# Minibinder substitutions against a DUF904 domain-containing protein

The target is a DUF904 domain-containing protein from Hyphomicrobiales.

Target sequence: MTDSVELREVERLIQVVEDNLRQLQEEATAVSGAADEERIANRIADQEAKLAALLRQREVLIGNA

Starting binder: SDSKPLLILVELNGNPALIFVEEKDGKFKATLLYQEGNDLSMLEMDVDPNEPAKVKVYLADGPRSEFEVDAKGVKTPEEVAAKALELGKEEFN

Co-folded model of the target and the binder:
């Protein structure tokens, strides 16, 4: 039986990252200037990497149930 | 041939952390996700037993860093997870 604690924690962290992405995407529409645009793009890319890792983990937990 | 990925829920510095290890063709990718409050940090480690391991660290609010470590002789998902945890203790303190 797949442990539901791990799945709940992964899904909670996915929500954290998705909330961060929504906030960063909103910030991206408001900024100007190459330095600020690059900073926000880098933060978005980092959150996307974290999301990809979490989605793989969720797939493992669901597929191995 | 590939084996099932390893997923471990652990505690690091008194905070929750997740370690995920995938194996394909004798190579490994480990991911350590570490949370402190609302801040989430990540460490990725790519292990080829014949080369230095490549590590990327994504701090919650810092710049991404990349480096290599010696992982000669690391051959199982459990050993990879232990190495990732060791590195996380250094990077996330």
């Amino acid at each position: 039986m797949t442990d539901s604690v791990e799945l709940r924690e992964v899904e909670r962290l996915i929500q954290v990252v998705e909330d961060n992405l929504r906030q960063l995407q909103e910030e991206a529409t408001a900024v100007s200037g190459a330095a600020d645009e690059e900073r926000i793009a880098n933060r978005i890319a980092d959150q996307e990497a974290k999301l990809a890792a979490l989605l793989r983990q969720r797939e493992v937990l669901i597929g191995n149930a | 041939s590939d084996s099932k990925p390893l997923l471990i829920l652990v505690e690091l510095n008194g905070n929750p952390a997740l370690i995920f290890v995938e194996e394909k063709d004798g190579k490994f990718k480990a991911t350590l996700l570490y949370q402190e409050g609302n801040d989430l940090s990540m460490l990725e480690m790519d292990v080829d037993p014949n080369e230095p391991a490549k590590v990327k660290v994504y701090l919650a609010d810092g710049p991404r860093s990349e480096f290599e470590v010696d992982a000669k002789g690391v051959k199982t998902p459990e050993e990879v997870a232990a190495k990732a945890l060791e590195l996380g203790k250094e990077e996330f303190n």

All structures and binding outcomes here are computed predictions, not measurements.

## Round 1: L9N, L18A, N38S, L40T

Binder Leu9, Leu18 and Asn38 graze the target between Val5 and Val16, while Leu40 makes a backbone hydrogen bond to target Lys50. Predicted affinity falls sharply, and the starting design remains the running best. The variant cannot be placed reliably, perhaps because replacing three leucines strips away too much hydrophobic surface.

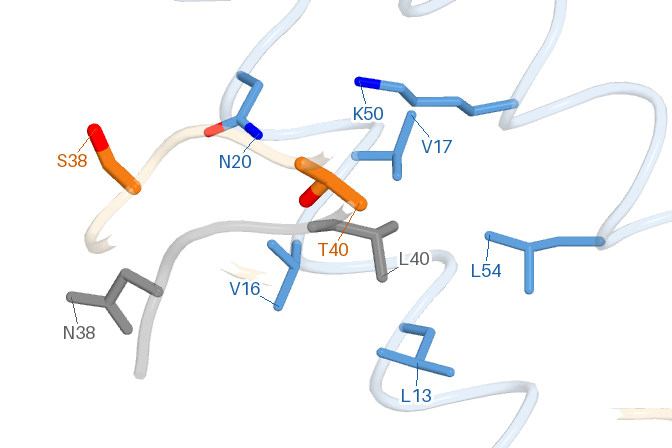
L40T and N38S near target Val16 and Lys50, with old side chains gray, new ones orange and target residues blue. The close-ups each come from a single predicted structure, whose polar contacts are dashed; the text follows the consensus of the predictions, so the two can differ.

## Round 2: K4T, Y58H

Binder Lys4 brushes target Asn64, and Tyr58 packs against target Asp46 and Ala49. Predicted affinity decreases, so neither is kept. Thr4 makes no stable contact. His58 hydrogen-bonds to Asp46, which may not repay the larger ring's lost packing.

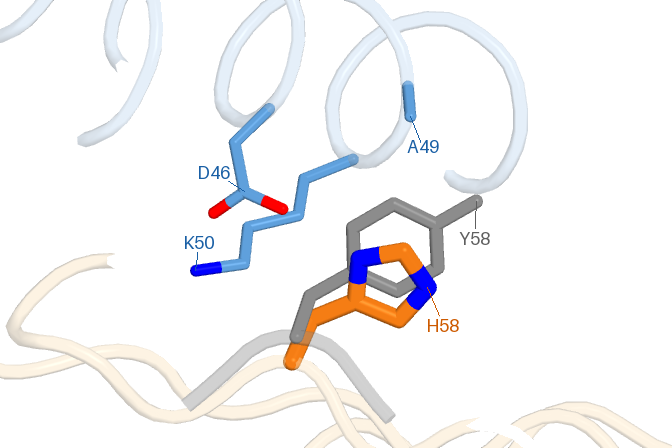
Y58H with target Asp46, Ala49 and Lys50.

## Round 3: L40F, M42Q

Binder Leu40 bonds through its backbone to target Lys50, and Met42 rests on target Ala49 and Lys50. The variant is much less likely to bind, by the model, and is dropped. No dependable pose emerges; added bulk at 40 or polarity at 42 could be responsible.

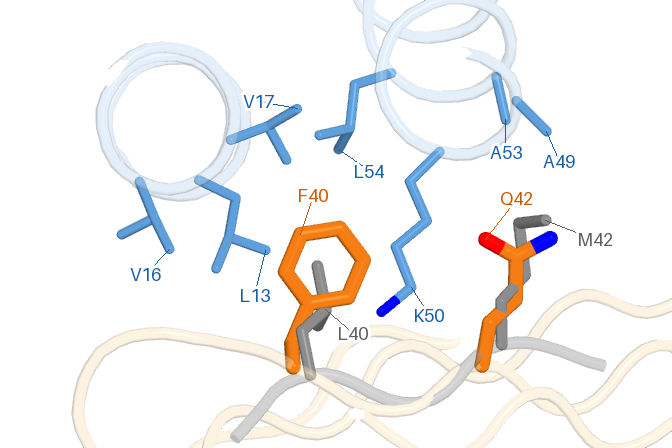
L40F and M42Q with target Leu13, Ala49 and Lys50.

## Round 4: K4V, M42T

Binder Lys4 lies lightly against target Asn64, while Met42 covers target Ala49 and Lys50. Predicted affinity decreases steeply, and the pair is discarded. The pose is again uncertain. With round 3, this suggests that position 42 needs a long nonpolar side chain, although neither round isolates it.

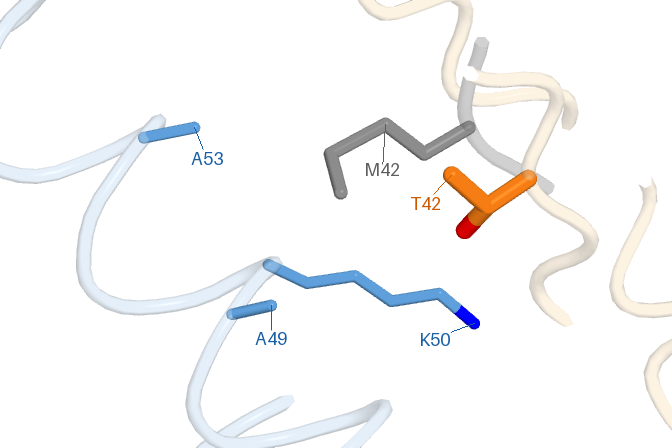
M42T with target Ala49, Lys50 and Ala53.

## Round 5: P5A, L7M

On the binder's first strand, Pro5 contacts target Val60, and Leu7 contacts target Gln57 and Leu61. Predicted affinity rises, making this the running best. Ala5 only skims Val60, but Met7 packs against target Glu6, Val10 and Leu61. Flexible methionine may bridge the two target helices, and removing proline may also suit the strand.

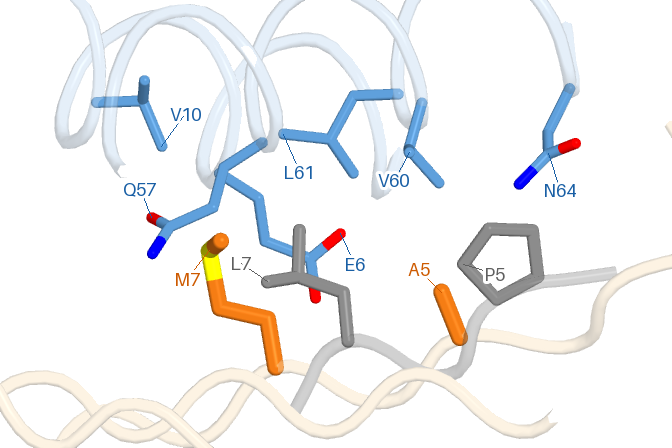
L7M and P5A with target Glu6, Val10, Val60 and Leu61.

## Round 6: E22W, D61Y

Binder Glu22 forms a salt bridge with target Arg56; loop residue Asp61 has no regular partner. The result is a poorer predicted binder and is set aside. Trp22 finds no lasting contact, and Tyr61's packing on target Arg43 apparently cannot replace the charge pair.

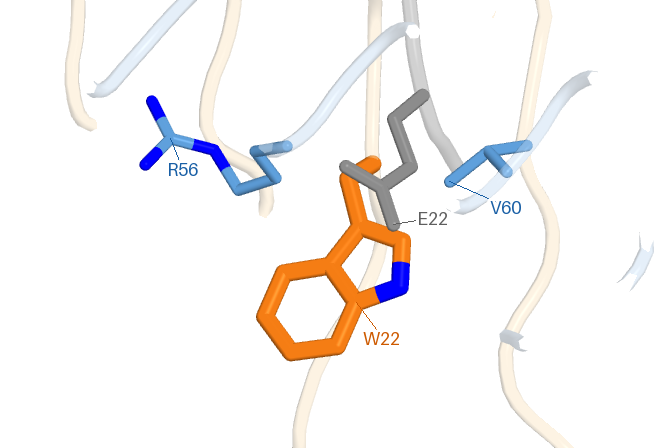
E22W with target Arg56 and Val60.

## Round 7: L33D, Y58W, D61Y, G62R

Binder Leu33 packs against target Leu54, and Tyr58 against target Asp46 and Ala49. Gly62 grazes Asp46, while Asp61 makes no stable contact. Predicted affinity falls greatly, and none is retained.

The binder docks differently. Asp33 pairs with target Arg43 and Lys50, Arg62 pairs with target Asp36, Tyr61 meets target Glu27 and Ile40, and Trp58 disengages. A charge at position 33 plausibly disfavors the original hydrophobic site.

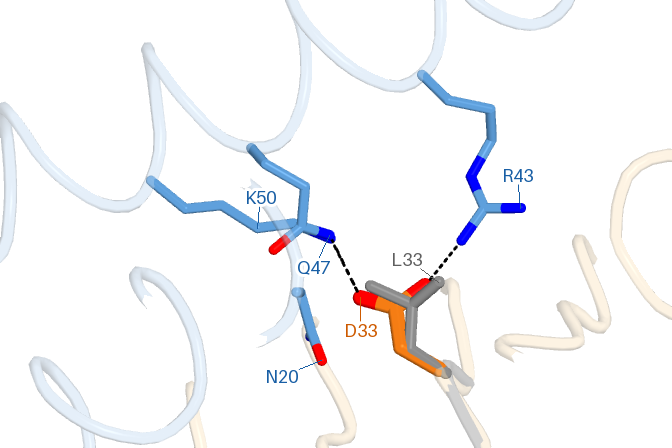
L33D with target Arg43, Gln47 and Lys50, the earlier binder superposed on the variant's pose.

## Round 8: K4R, P77L

Neither Lys4 on the binder's first strand nor Pro77 in its helix touches the target consistently in the running best. Predicted affinity increases, and both substitutions carry forward. The new residues also lack stable target contacts, so the interface does not explain the gain.

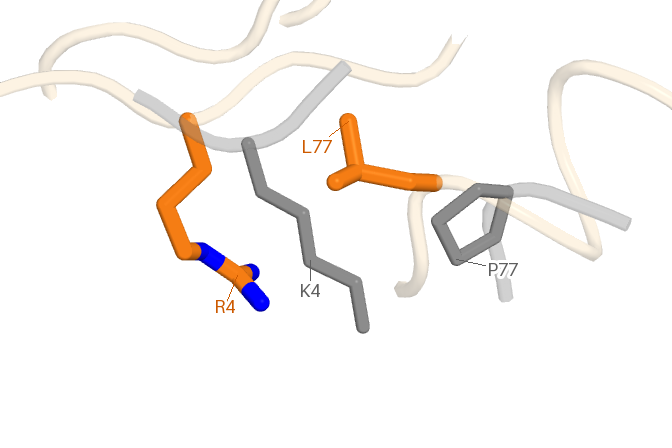
K4R and P77L, with no target residue near enough to draw.

## Round 9: F20N, S41W

Binder Phe20 lies against target Gln57 and Val60, and Ser41 brushes target Lys50. The model finds this variant less likely to bind, leaving the running best unchanged. Asn20 keeps only Gln57, and Trp41 has no regular partner. Despite added contacts to Lys50 nearby, lost packing on target Val60, Val10 and Leu13 probably dominates.

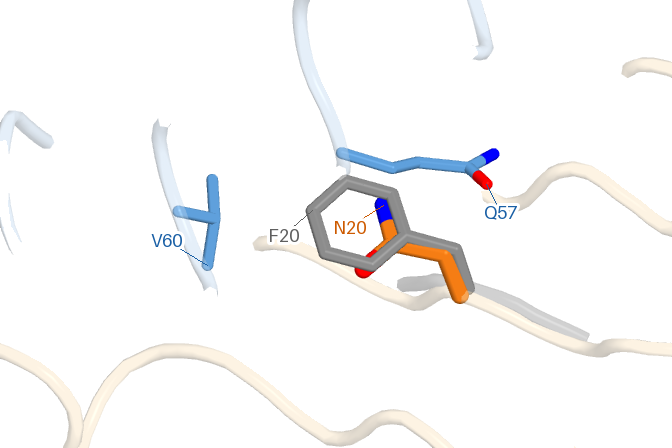
F20N with target Gln57 and Val60.

## Round 10: A60T, R64Y

In a binder loop, Ala60 grazes target Lys50 and Arg64 forms a salt bridge with target Asp46. Predicted affinity falls, so both are dropped. Thr60 makes only glancing contacts and Tyr64 none that persist. Losing a polar partner for Asp46 is a possible cause.

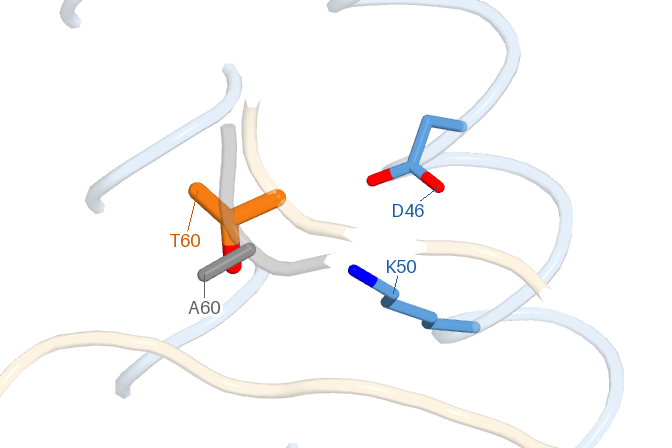
A60T with target Asp46 and Lys50.

## Round 11: R4K, A5Y, R64T, G88A

Binder Ala5 skims target Val60, and Arg64 pairs with target Asp46; Arg4 and Gly88 make no stable contacts. Predicted affinity is essentially unchanged, and the running best stands. Tyr5 packs against target Val60 and Leu61, while Thr64 hydrogen-bonds to Asp46. That bond may partly replace the salt bridge, or gains and losses may cancel.

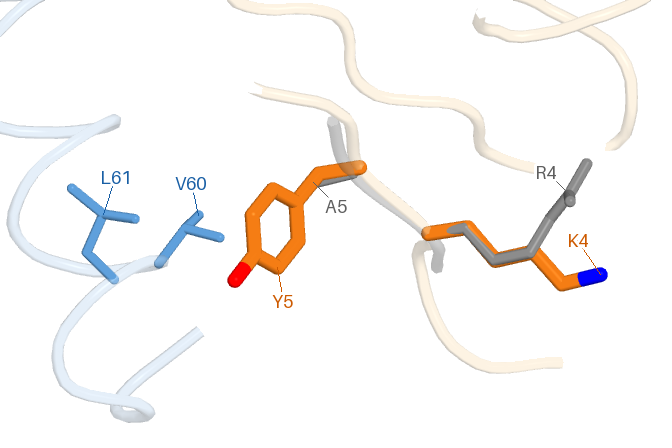
A5Y and R4K with target Val60 and Leu61.

## Round 12: L9I, V10L, L33F, A60E

Binder Leu9 now contacts target Val5, Glu6 and Glu9, while binder Val10 has no regular partner. Leu33 rests on target Leu54, and Ala60 grazes target Lys50. The variant is a better predicted binder and becomes the running best.

Ile9 and Leu10 behave like their predecessors. Phe33 spreads across target Leu13, Lys50, Ala53 and Leu54, and Glu60 forms a salt bridge with Lys50 and a hydrogen bond to target Gln47. Binder Leu18, Thr31 and Leu40 also gain contacts with target Leu13, Gln57 and Val16, respectively. Broader hydrophobic burial and the charge pair probably help, though their shares cannot be separated.

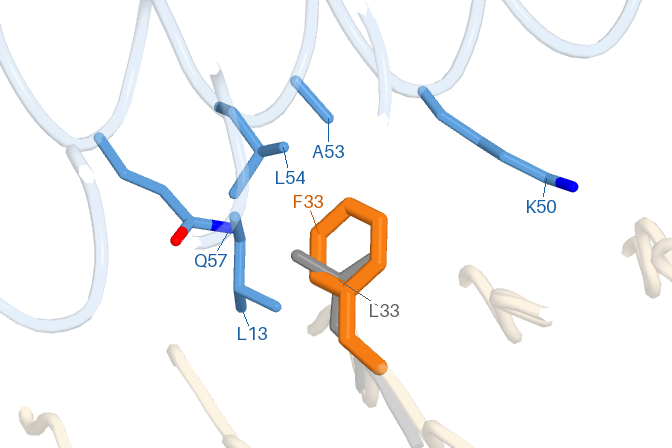
L33F with target Leu13, Lys50, Ala53 and Leu54.

## Round 13: L18Y, F20D, N38S, E60R

Binder Leu18 contacts target Leu13, and Phe20 covers target Gln57 and Val60. Asn38 brushes target Val16 and Asn20, while Glu60 engages target Gln47 and Lys50. Predicted affinity decreases markedly, and the set is discarded.

Tyr18 extends to target Glu9 and Val10, and Ser38 changes little. However, Asp20 loses Val60 and Arg60 puts a positive charge beside Lys50, both likely costs.

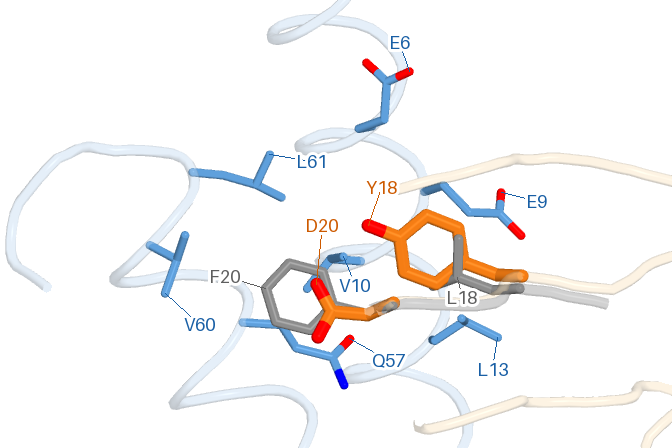
L18Y and F20D with target Val10, Leu13, Gln57 and Val60.

## Round 14: F20I, Y58N

Binder Phe20 packs against target Gln57 and Val60, and Tyr58 against target Asp46 and Ala49. This is a far poorer predicted binder and is not kept. Ile20 loses Val60, while Asn58 hydrogen-bonds to Asp46 but shifts its packing from Ala49 to target Lys50. The smaller residues seem to leave nonpolar surface uncovered.

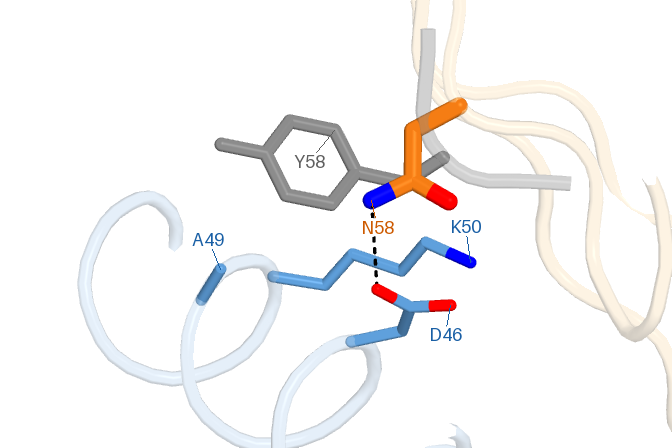
Y58N with target Asp46, Ala49 and Lys50.

## Round 15: L18D, F20Q

On the binder's second strand, Leu18 meets target Leu13, and Phe20 meets target Gln57 and Val60. Predicted affinity falls steeply; the running best is retained. The model finds no reliable pose, consistent with the cost of burying charged and polar groups against hydrophobic residues.

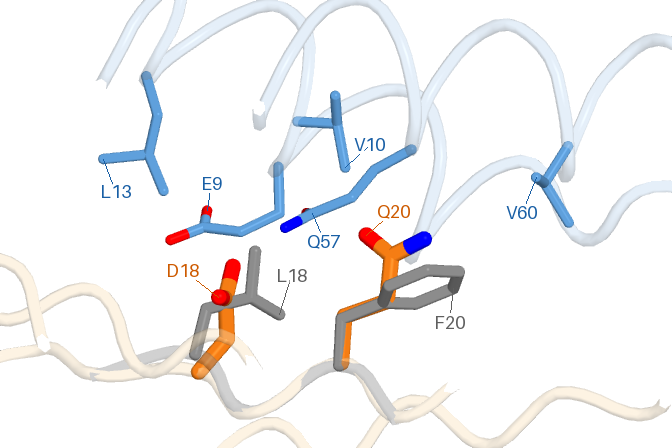
L18D and F20Q with target Leu13, Gln57 and Val60, the variant superposed on the earlier design's pose.

## Round 16: L18G, Q35M

Binder Leu18 rests on target Leu13, and Gln35 hydrogen-bonds to target Arg12. By the model, the variant is less likely to bind, and it is dropped. Gly18 loses contact, and Met35 trades the hydrogen bond for packing on target Val16. Glycine may also loosen the sheet, as binder Met7, Ile9 and Thr31 lose contacts.

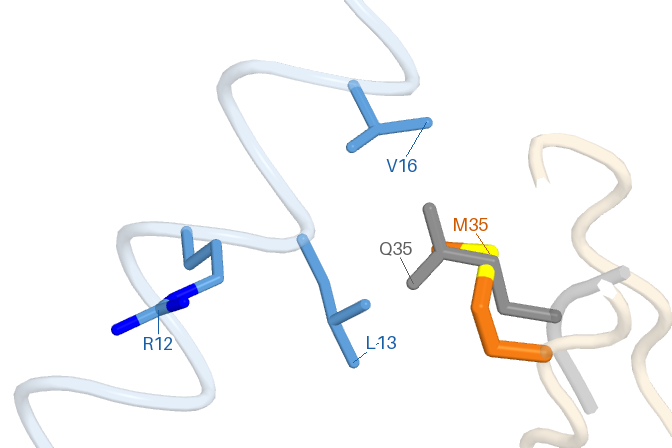
Q35M with target Arg12, Leu13 and Val16.

## Round 17: M7Q, L18F

Binder Met7 spans target Glu6, Val10, Gln57 and Leu61, and Leu18 contacts target Leu13. Predicted affinity holds about level, so the running best stays. Gln7 keeps only Glu6 and Leu61, while Phe18 adds target Glu9 and Val10. The ring may compensate by covering surface that methionine vacates.

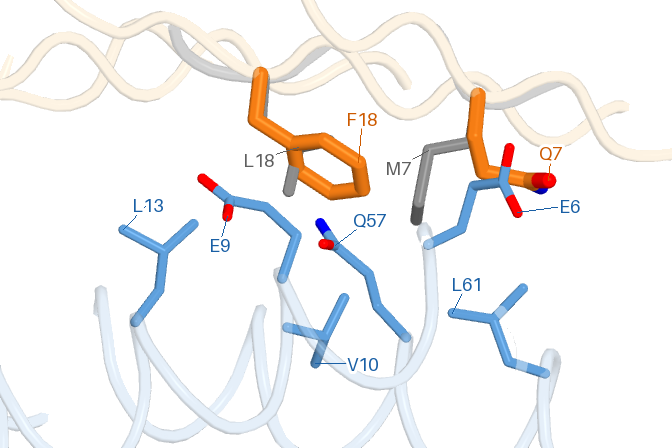
L18F and M7Q with target Glu6, Val10, Leu13 and Leu61.

## Round 18: F20M, L40F

Binder Phe20 covers target Gln57 and Val60. Leu40 packs against target Leu13 and Val16 and bonds through its backbone to target Lys50. Predicted affinity decreases sharply, and neither is adopted.

Met20 keeps both partners and Phe40 adds packing on target Val17, Lys50 and Leu54, yet binder Met7, Ile9 and Leu18 lose contacts. The bulkier residue at 40 may pry the sheet's other side away, though F20M could also contribute.

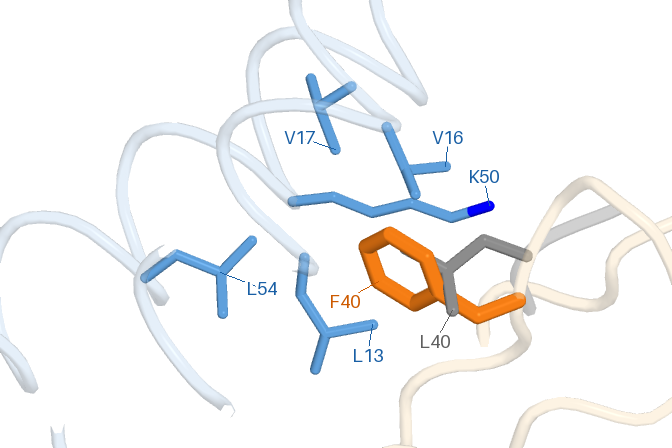
L40F with target Leu13, Val16, Val17, Lys50 and Leu54.

## Final design

The overall best comes from round 12 and carries K4R, P5A, L7M, L9I, V10L, L33F, A60E and P77L. It is a far better predicted binder than the starting design, with a confidently modelled interface.

Final binder: SDSRALMIILELNGNPALIFVEEKDGKFKATLFYQEGNDLSMLEMDVDPNEPAKVKVYLEDGPRSEFEVDAKGVKTLEEVAAKALELGKEEFN

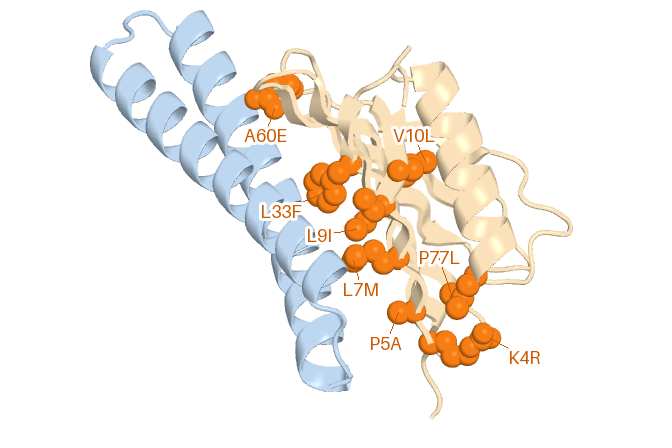
The final complex, with the target pale blue, the binder pale orange and side chains that differ from the start as orange spheres.

## What the predictions favor

The predictions favor a binder sheet laid across the target's helices with a hydrophobic center. Binder Phe33 covers target Leu13, Ala53 and Leu54, supported by Met7, Ile9 and Leu18; phenylalanine at 18 is tolerated alongside Gln7. Phe20 covers target Gln57 and Val60, Leu40 covers Leu13 and Val16, and Met42 and Tyr58 cover Ala49. Every variant replacing Phe20, Leu40, Met42 or Tyr58 is a poorer predicted binder, though always with accompanying substitutions.

The rim favors complementary polar groups: binder glutamates at 22 and 60 for target Arg56 and Lys50, Gln35 for target Arg12, Thr31 for target Gln57, and arginine or possibly threonine at 64 for target Asp46.

The predictions disfavor acidic or very small residues in the center, polar replacements at 20 and 42, a positive charge at 60 and extra bulk at 40, even when these bring new contacts.